How does a small protein grip a surface made largely of β-strands? Exposed backbone needs hydrogen-bond partners, while greasy side chains need cover from water, and one fold must supply both. That is the problem posed by HapK, a REDY-like protein from Actinomycetes.

Target sequence: MLRAVYVRTLKPGVTDEQFIEAWMPPGTTLDSYPARVSISHSLTDERQVISVFEVDIPAEHLADALPGLVHPDSAQRLSEVVESTQLEAVYEEATSFGKPHQSGFVSPPTRS

Starting 68-residue minibinder: SIREFLLITLEDEDGDIIASAFYELEDGDDEDELYNEAVELFAEFLEENGYDPDIQYEVSVFQLSQNN

Predicted starting complex, target first:
Amino acid sequence: MLRAVYVRTLKPGVTDEQFIEAWMPPGTTLDSYPARVSISHSLTDERQVISVFEVDIPAEHLADALPGLVHPDSAQRLSEVVESTQLEAVYEEATSFGKPHQSGFVSPPTRS
Amino acid sequence: SIREFLLITLEDEDGDIIASAFYELEDGDDEDELYNEAVELFAEFLEENGYDPDIQYEVSVFQLSQNN
């Protein structure tokens, strides 16, 4: 399995929907997307978006899978909505720099 | 030069990332302190957004690097 991690700061006023539309392949929605994708905002910078893709394919098949994973014009379209990119990385989980270094749990505070 | 980062993620019960904290690591940064800061932010986020206090939500830490 491959894990791709992108950390990007959106231009002011850009919505998550505009950001998703920039890279989403034509005719595809989050419901029909052929991989697991998680999109979240950094709690320390609301314009910073973290995108994590989990693609259940070997690394050697990534090039053949790309047309189903990203818009063919995604580089140009993203340049119109992204102010800066802090991280672009793809990891292979079996060899993995992208695996969790540690994990834990948290719950909302319990009130009496 | 090599840039190092700490990505800390919060997952819901379906395993989807619902919040994150991202830090570029500098000399003298304490990774345990950053982790504790992120957990405090996540607890606040979960409360503010009405998540179930009887559920434990998974926190994951990724240490990442990138060449300039």

However plausible they seem, all structures and binding effects here are computed, not measured. Each round alters the current lead, initially this minibinder, and swaps carry forward only if they improve on it.

What happens with I17S in a binder loop and V59Y, S60N and Q66F in its third strand?

Prediction: The variant is a poorer predicted binder, with no reliable placement. Serine may lose Ile17's packing against target Ser38 and Val52, and tyrosine may crowd the spot where Val59 pairs with target Gly104. The individual effects cannot be separated.

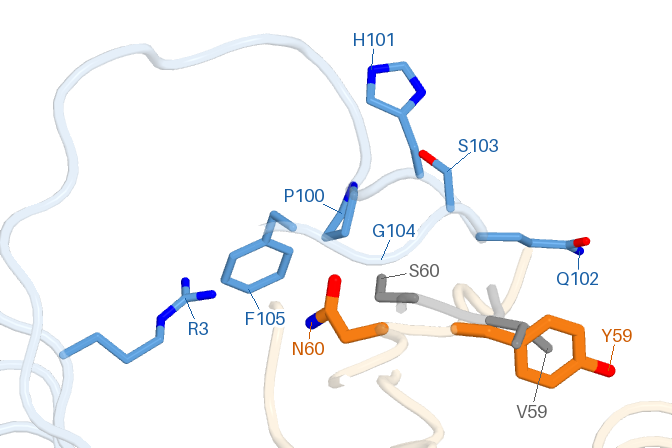
V59Y and S60N near target Pro100 to Phe105, with old side chains gray, new ones orange and target residues blue. Each close-up shows one of several predicted models, with close polar atoms joined by dashes; the text counts only contacts that most of the models share.

What about L7K, F22L and Q66M in the strands, with E47P in the helix?

Prediction: By the model, binding is far less likely, and the pose is uncertain. Lysine puts charge where Leu7 meets target Ile50, leucine replaces a ring lying against target Val7 and Leu87, and proline may distort the helix.

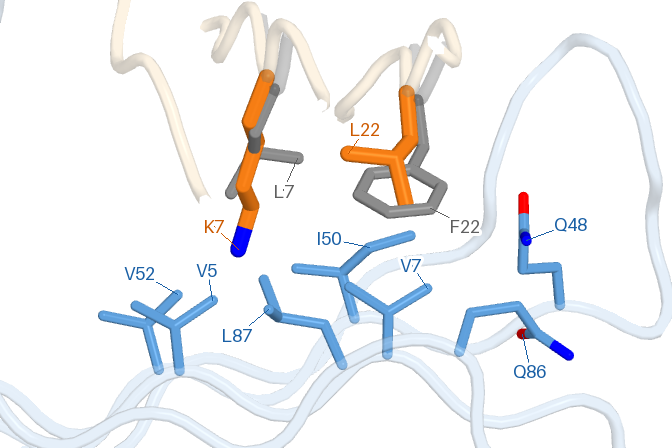
F22L and L7K, overlaid on the earlier pose, near target Val7, Ile50 and Leu87.

Suppose F22L comes with just Y35F, in the helix?

Prediction: This scores far below the current lead and has no trustworthy pose. Binder Tyr35 only grazes the target, whereas Phe22 spans target Val7, Gln48, Gln86 and Leu87. Losing that broad ring is the likelier cause.

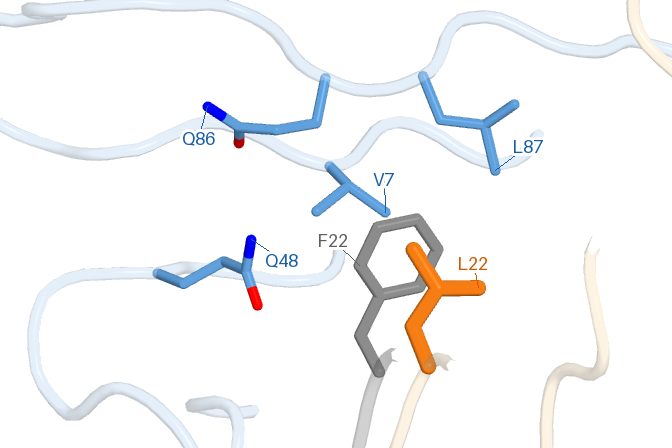
F22L among target Val7, Gln48, Gln86 and Leu87.

How do S20L, in the second strand, and E47M fare?

Prediction: The modelled interface deteriorates sharply, leaving no definite arrangement. Binder Ser20 hydrogen-bonds to target Ser40 while its backbone pairs with target His41 and Leu43, so leucine may be too bulky. Methionine also cannot keep Glu47's salt bridge to target Arg111.

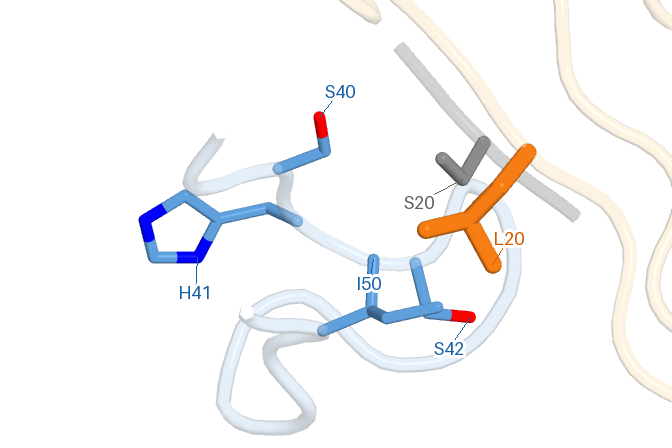
S20L beside target Ser40, His41 and Ile50.

What follows from L10T and F62Y in the strands, plus L41V and F45L in the helix?

Prediction: The result is a much poorer predicted binder that cannot be placed with confidence. Binder Leu41 and Phe45 both cover target Leu43, and shrinking them may expose it, though the strand swaps could contribute.

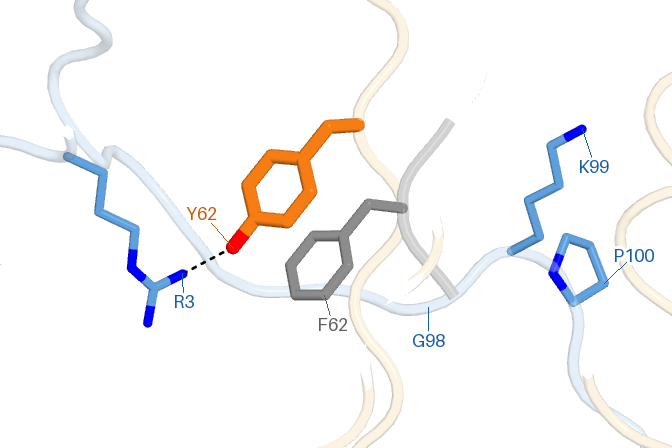
F62Y near target Gly98, Lys99 and Pro100.

Does anything change with D16L in a loop and Q63I in the third strand?

Prediction: The variant scores about level with the current lead. Leu16 trades a salt bridge to target Arg36 for packing against target Ser38, and Ile63 settles against target His101. The bridge seems dispensable, or compensated.

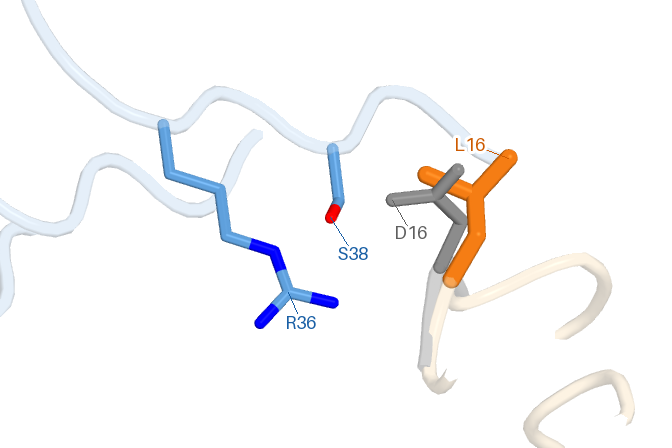
D16L beside target Arg36 and Ser38.

And if F22Y is paired with L41H?

Prediction: Binding becomes far less likely, by the model, and no clear pose emerges. Both swaps bring polarity to greasy contacts, a hydroxyl near target Val7 and Leu87 and an imidazole near target Leu43. Burying either without a partner could be costly.

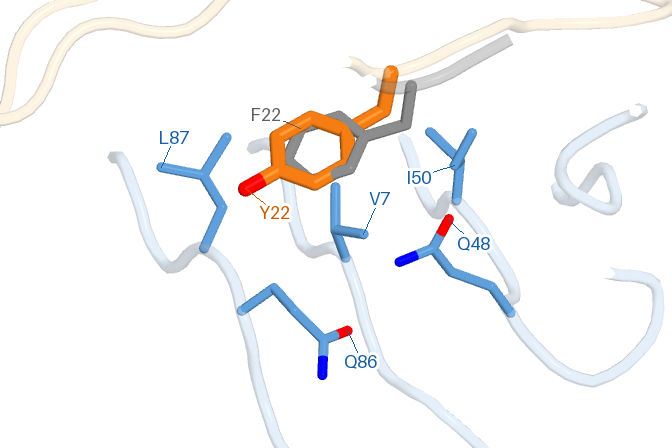
F22Y among target Val7, Gln48, Gln86 and Leu87.

Where do S60L and F62N, both in the third strand, leave us?

Prediction: Predicted binding is essentially unchanged. Both positions give up packing against target Pro100, and binder Val61 loses its backbone bond to target His101. A new salt bridge from binder Glu31 to target Lys99 may compensate.

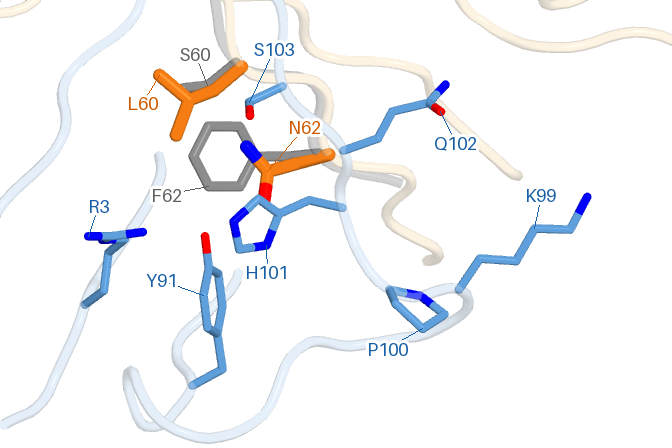
F62N and S60L near target Lys99, Pro100 and His101.

What comes of shortening side chains through L41V and, in the third strand, E58D?

Prediction: The pair scores below the current lead. Val41 still touches target Leu43 and Asp58 still touches target Phe105. Binder Phe22 loses target Gln86, but other contacts form, so the contacts offer no clear explanation.

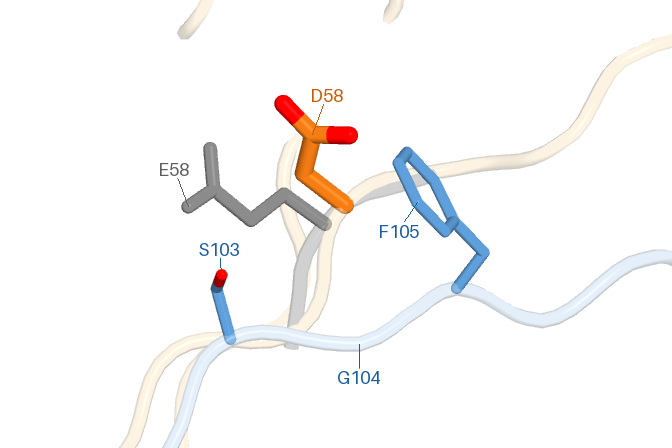
E58D beside target Ser103, Gly104 and Phe105.

How does a round combining I17W, A19T, F45L and V59T turn out?

Prediction: The modelled interface deteriorates greatly, with no dependable pose. Tryptophan may overfill Ile17's place against target Ser38 and Val52. Binder Ala19 and Phe45 both border target Leu43, so its cover changes too, while Thr59 brings polarity toward target Val106.

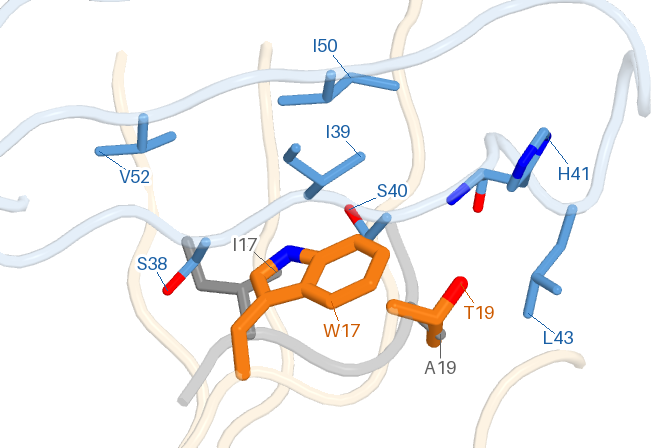
I17W and A19T, overlaid on the earlier pose, near target Ser38, Leu43 and Val52.

What would you expect from E47S, P53L, S60G and Q63M, spread from helix to third strand?

Prediction: By the model, this is about as likely to bind as the current lead. Ser47 lets go of target Pro109 and Arg111, and Leu53 of target Pro108. These outlying contacts apparently contribute little.

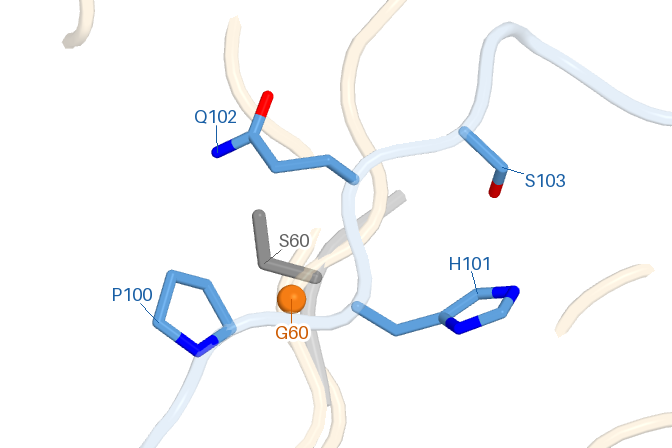
S60G near target Pro100 and His101.

What do Y35W in the helix and V61S in the third strand do together?

Prediction: The modelled interface improves, and this becomes the current lead. Where tyrosine only brushes target Gln102, Ser103 and Gly104, the larger indole rests against them. Ser61 keeps backbone pairing with target Gln102, though not His101, and replaces valine's packing with a hydrogen bond to Gln102's backbone. Either swap could supply the gain.

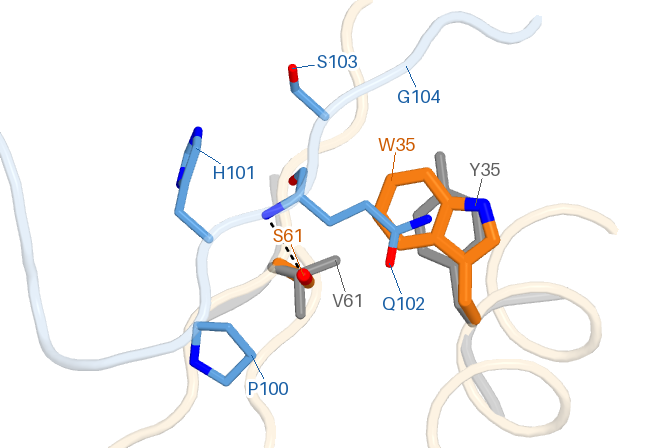
V61S and Y35W beside target Gln102, Ser103 and Gly104.

On that background, what of A21K and E58K, in the second and third strands?

Prediction: They make a far poorer predicted binder whose position is unresolved. Binder Ala21 sits just within reach of target Ser42 and Thr44, where lysine may not fit. The other swap reverses a charge beside target Phe105.

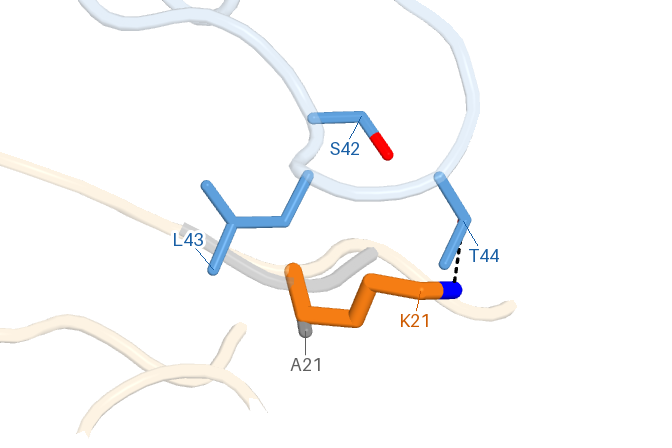
A21K beside target Ser42, Leu43 and Thr44.

How about F42A in the helix, with Y57F, F62W and Q63K along the third strand?

Prediction: This scores far above the current lead and replaces it. Phe62 by now leans only on target Phe97, whereas tryptophan also covers target Lys99 and Pro100, and Lys63 gains packing against target His101. Phe57 keeps its backbone pairing with target Val106 but leaves Pro108, and Ala42 largely withdraws from target Leu43. Elsewhere, binder Arg3 and Trp35 gain hydrogen bonds to target Gln86 and Gln102, respectively. Wider coverage plausibly helps, but no swap earns the credit alone.

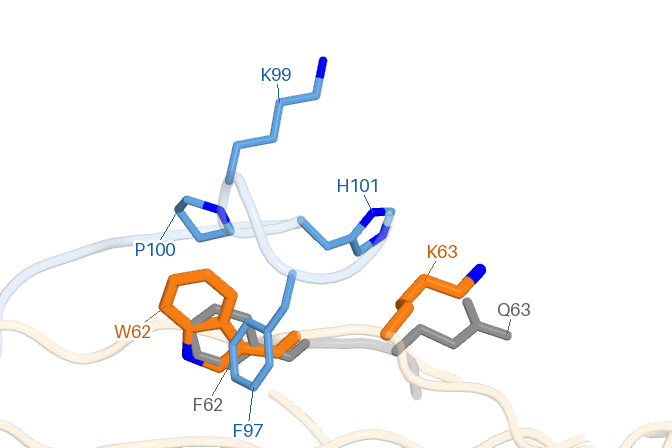
F62W and Q63K near target Phe97, Lys99, Pro100 and His101.

Do Y23N in the second strand and Y51F in a loop matter?

Prediction: The modelled interface holds steady, so neither is kept. Asn23 loses a faint touch on target Thr44, and Phe51 skims target Pro108 as tyrosine does. Both positions look peripheral.

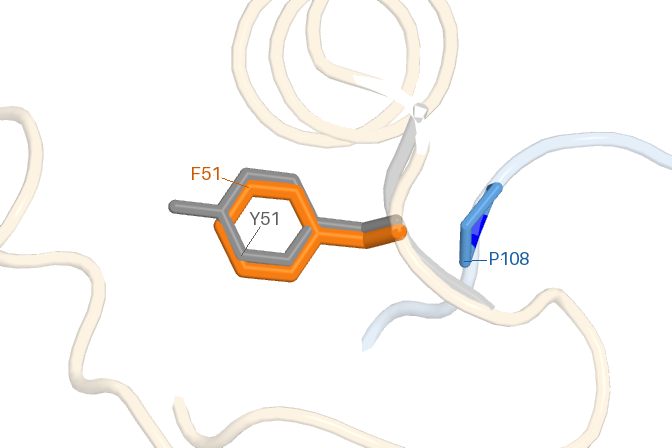
Y51F beside target Pro108.

What is the effect of R3K in the first strand and A38E in the helix?

Prediction: The variant is less likely to bind, by the model. Lysine drops arginine's hydrogen bond to the backbone of target Gln86, perhaps for lack of reach, and binder Phe22 loses target Gln48. Glu38 also brings charge near the target's greasy Leu43.

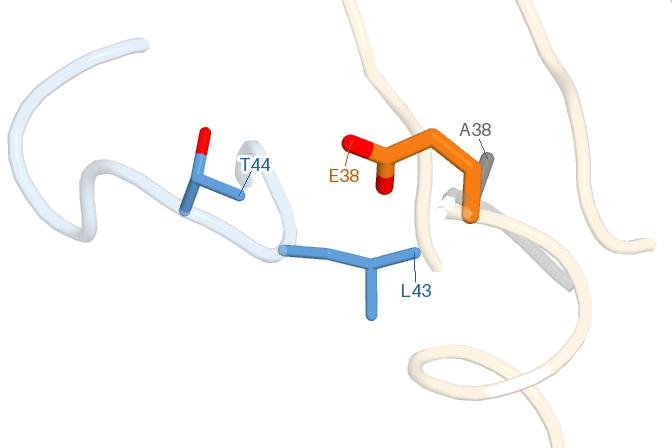
A38E near target Leu43 and Thr44.

Suppose isoleucine enters through S20I and P53I?

Prediction: The design scores below the current lead. Ile53 preserves contact with target Pro108. Ile20 still meets target Ser40 and Ile50, but loses the hydrogen bond to Ser40 and backbone pairing with target His41, again suggesting that small, polar serine suits this spot.

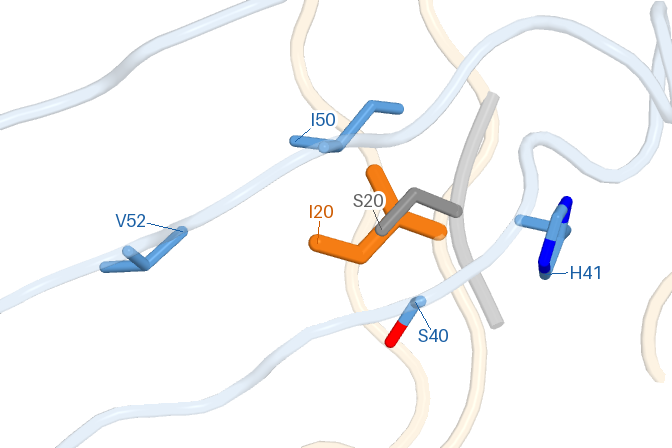
S20I among target Ser40, His41, Ile50 and Val52.

How does the binder respond to L6F, F57Y and W62V in its strands, with E47V?

Prediction: The modelled interface deteriorates, and the pose shifts. Val62 meets target Tyr91 instead of Phe97, Lys99 and Pro100. Tyr57 loses backbone pairing with target Val106, Val47 leaves target Pro109, and binder position 6 still makes no lasting contact. Removing the indole may contribute, but the shift obscures the cause.

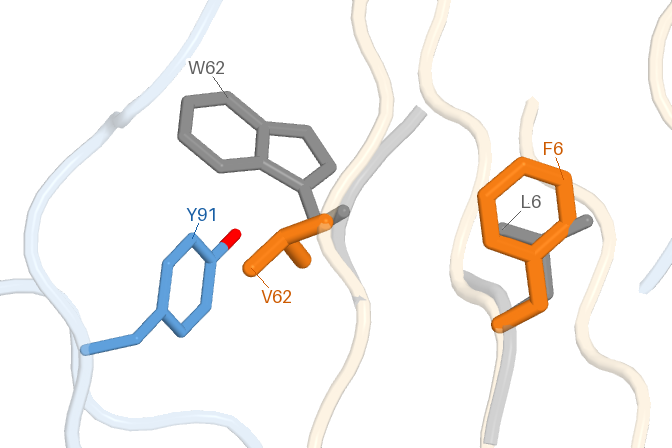
W62V and L6F with target Tyr91, the old binder overlaid on the new pose.

The best design overall carries Y35W, F42A, Y57F, V61S, F62W and Q63K. It is a far better predicted binder than the start, with a confidently modelled interface.

Final sequence: SIREFLLITLEDEDGDIIASAFYELEDGDDEDELWNEAVELAAEFLEENGYDPDIQFEVSSWKLSQNN

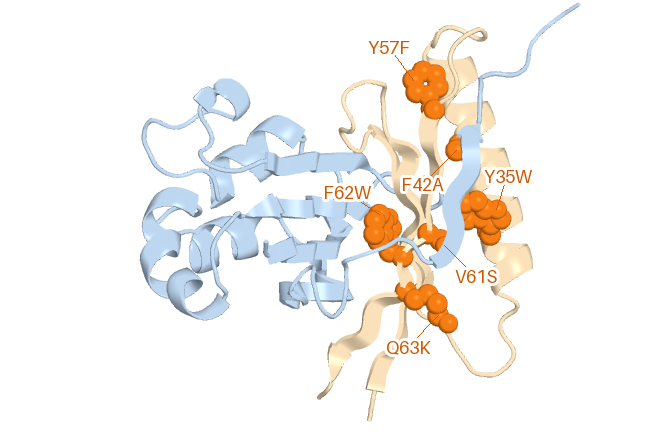
The whole final complex, with the target pale blue, the binder pale orange and side chains that differ from the start as orange spheres.

So what does HapK want? The predictions favor backbone pairing in two places: binder Ser20 with target His41 and Leu43, and binder positions 57, 59 and 61 with the target strand from His101 to Val106. Around that framework, they favor a small hydrogen-bonding side chain at binder position 20, phenylalanine at 22, and hydrophobic cover for target Leu43 from binder Ala19, Leu41 and Phe45. Broad tryptophans at binder positions 35 and 62 accompany the gains, as do Ser61 and Lys63, and binder Arg3 seems worth keeping. Because swaps always come in groups, each preference is an inference.

The predictions disfavor bulk at binder position 20, smaller or more polar residues at 22 and 41, and new charge near target Leu43 or Ile50. They are more forgiving at the margins, where the salt bridges to target Arg36 and Arg111 can each be lost with little apparent cost.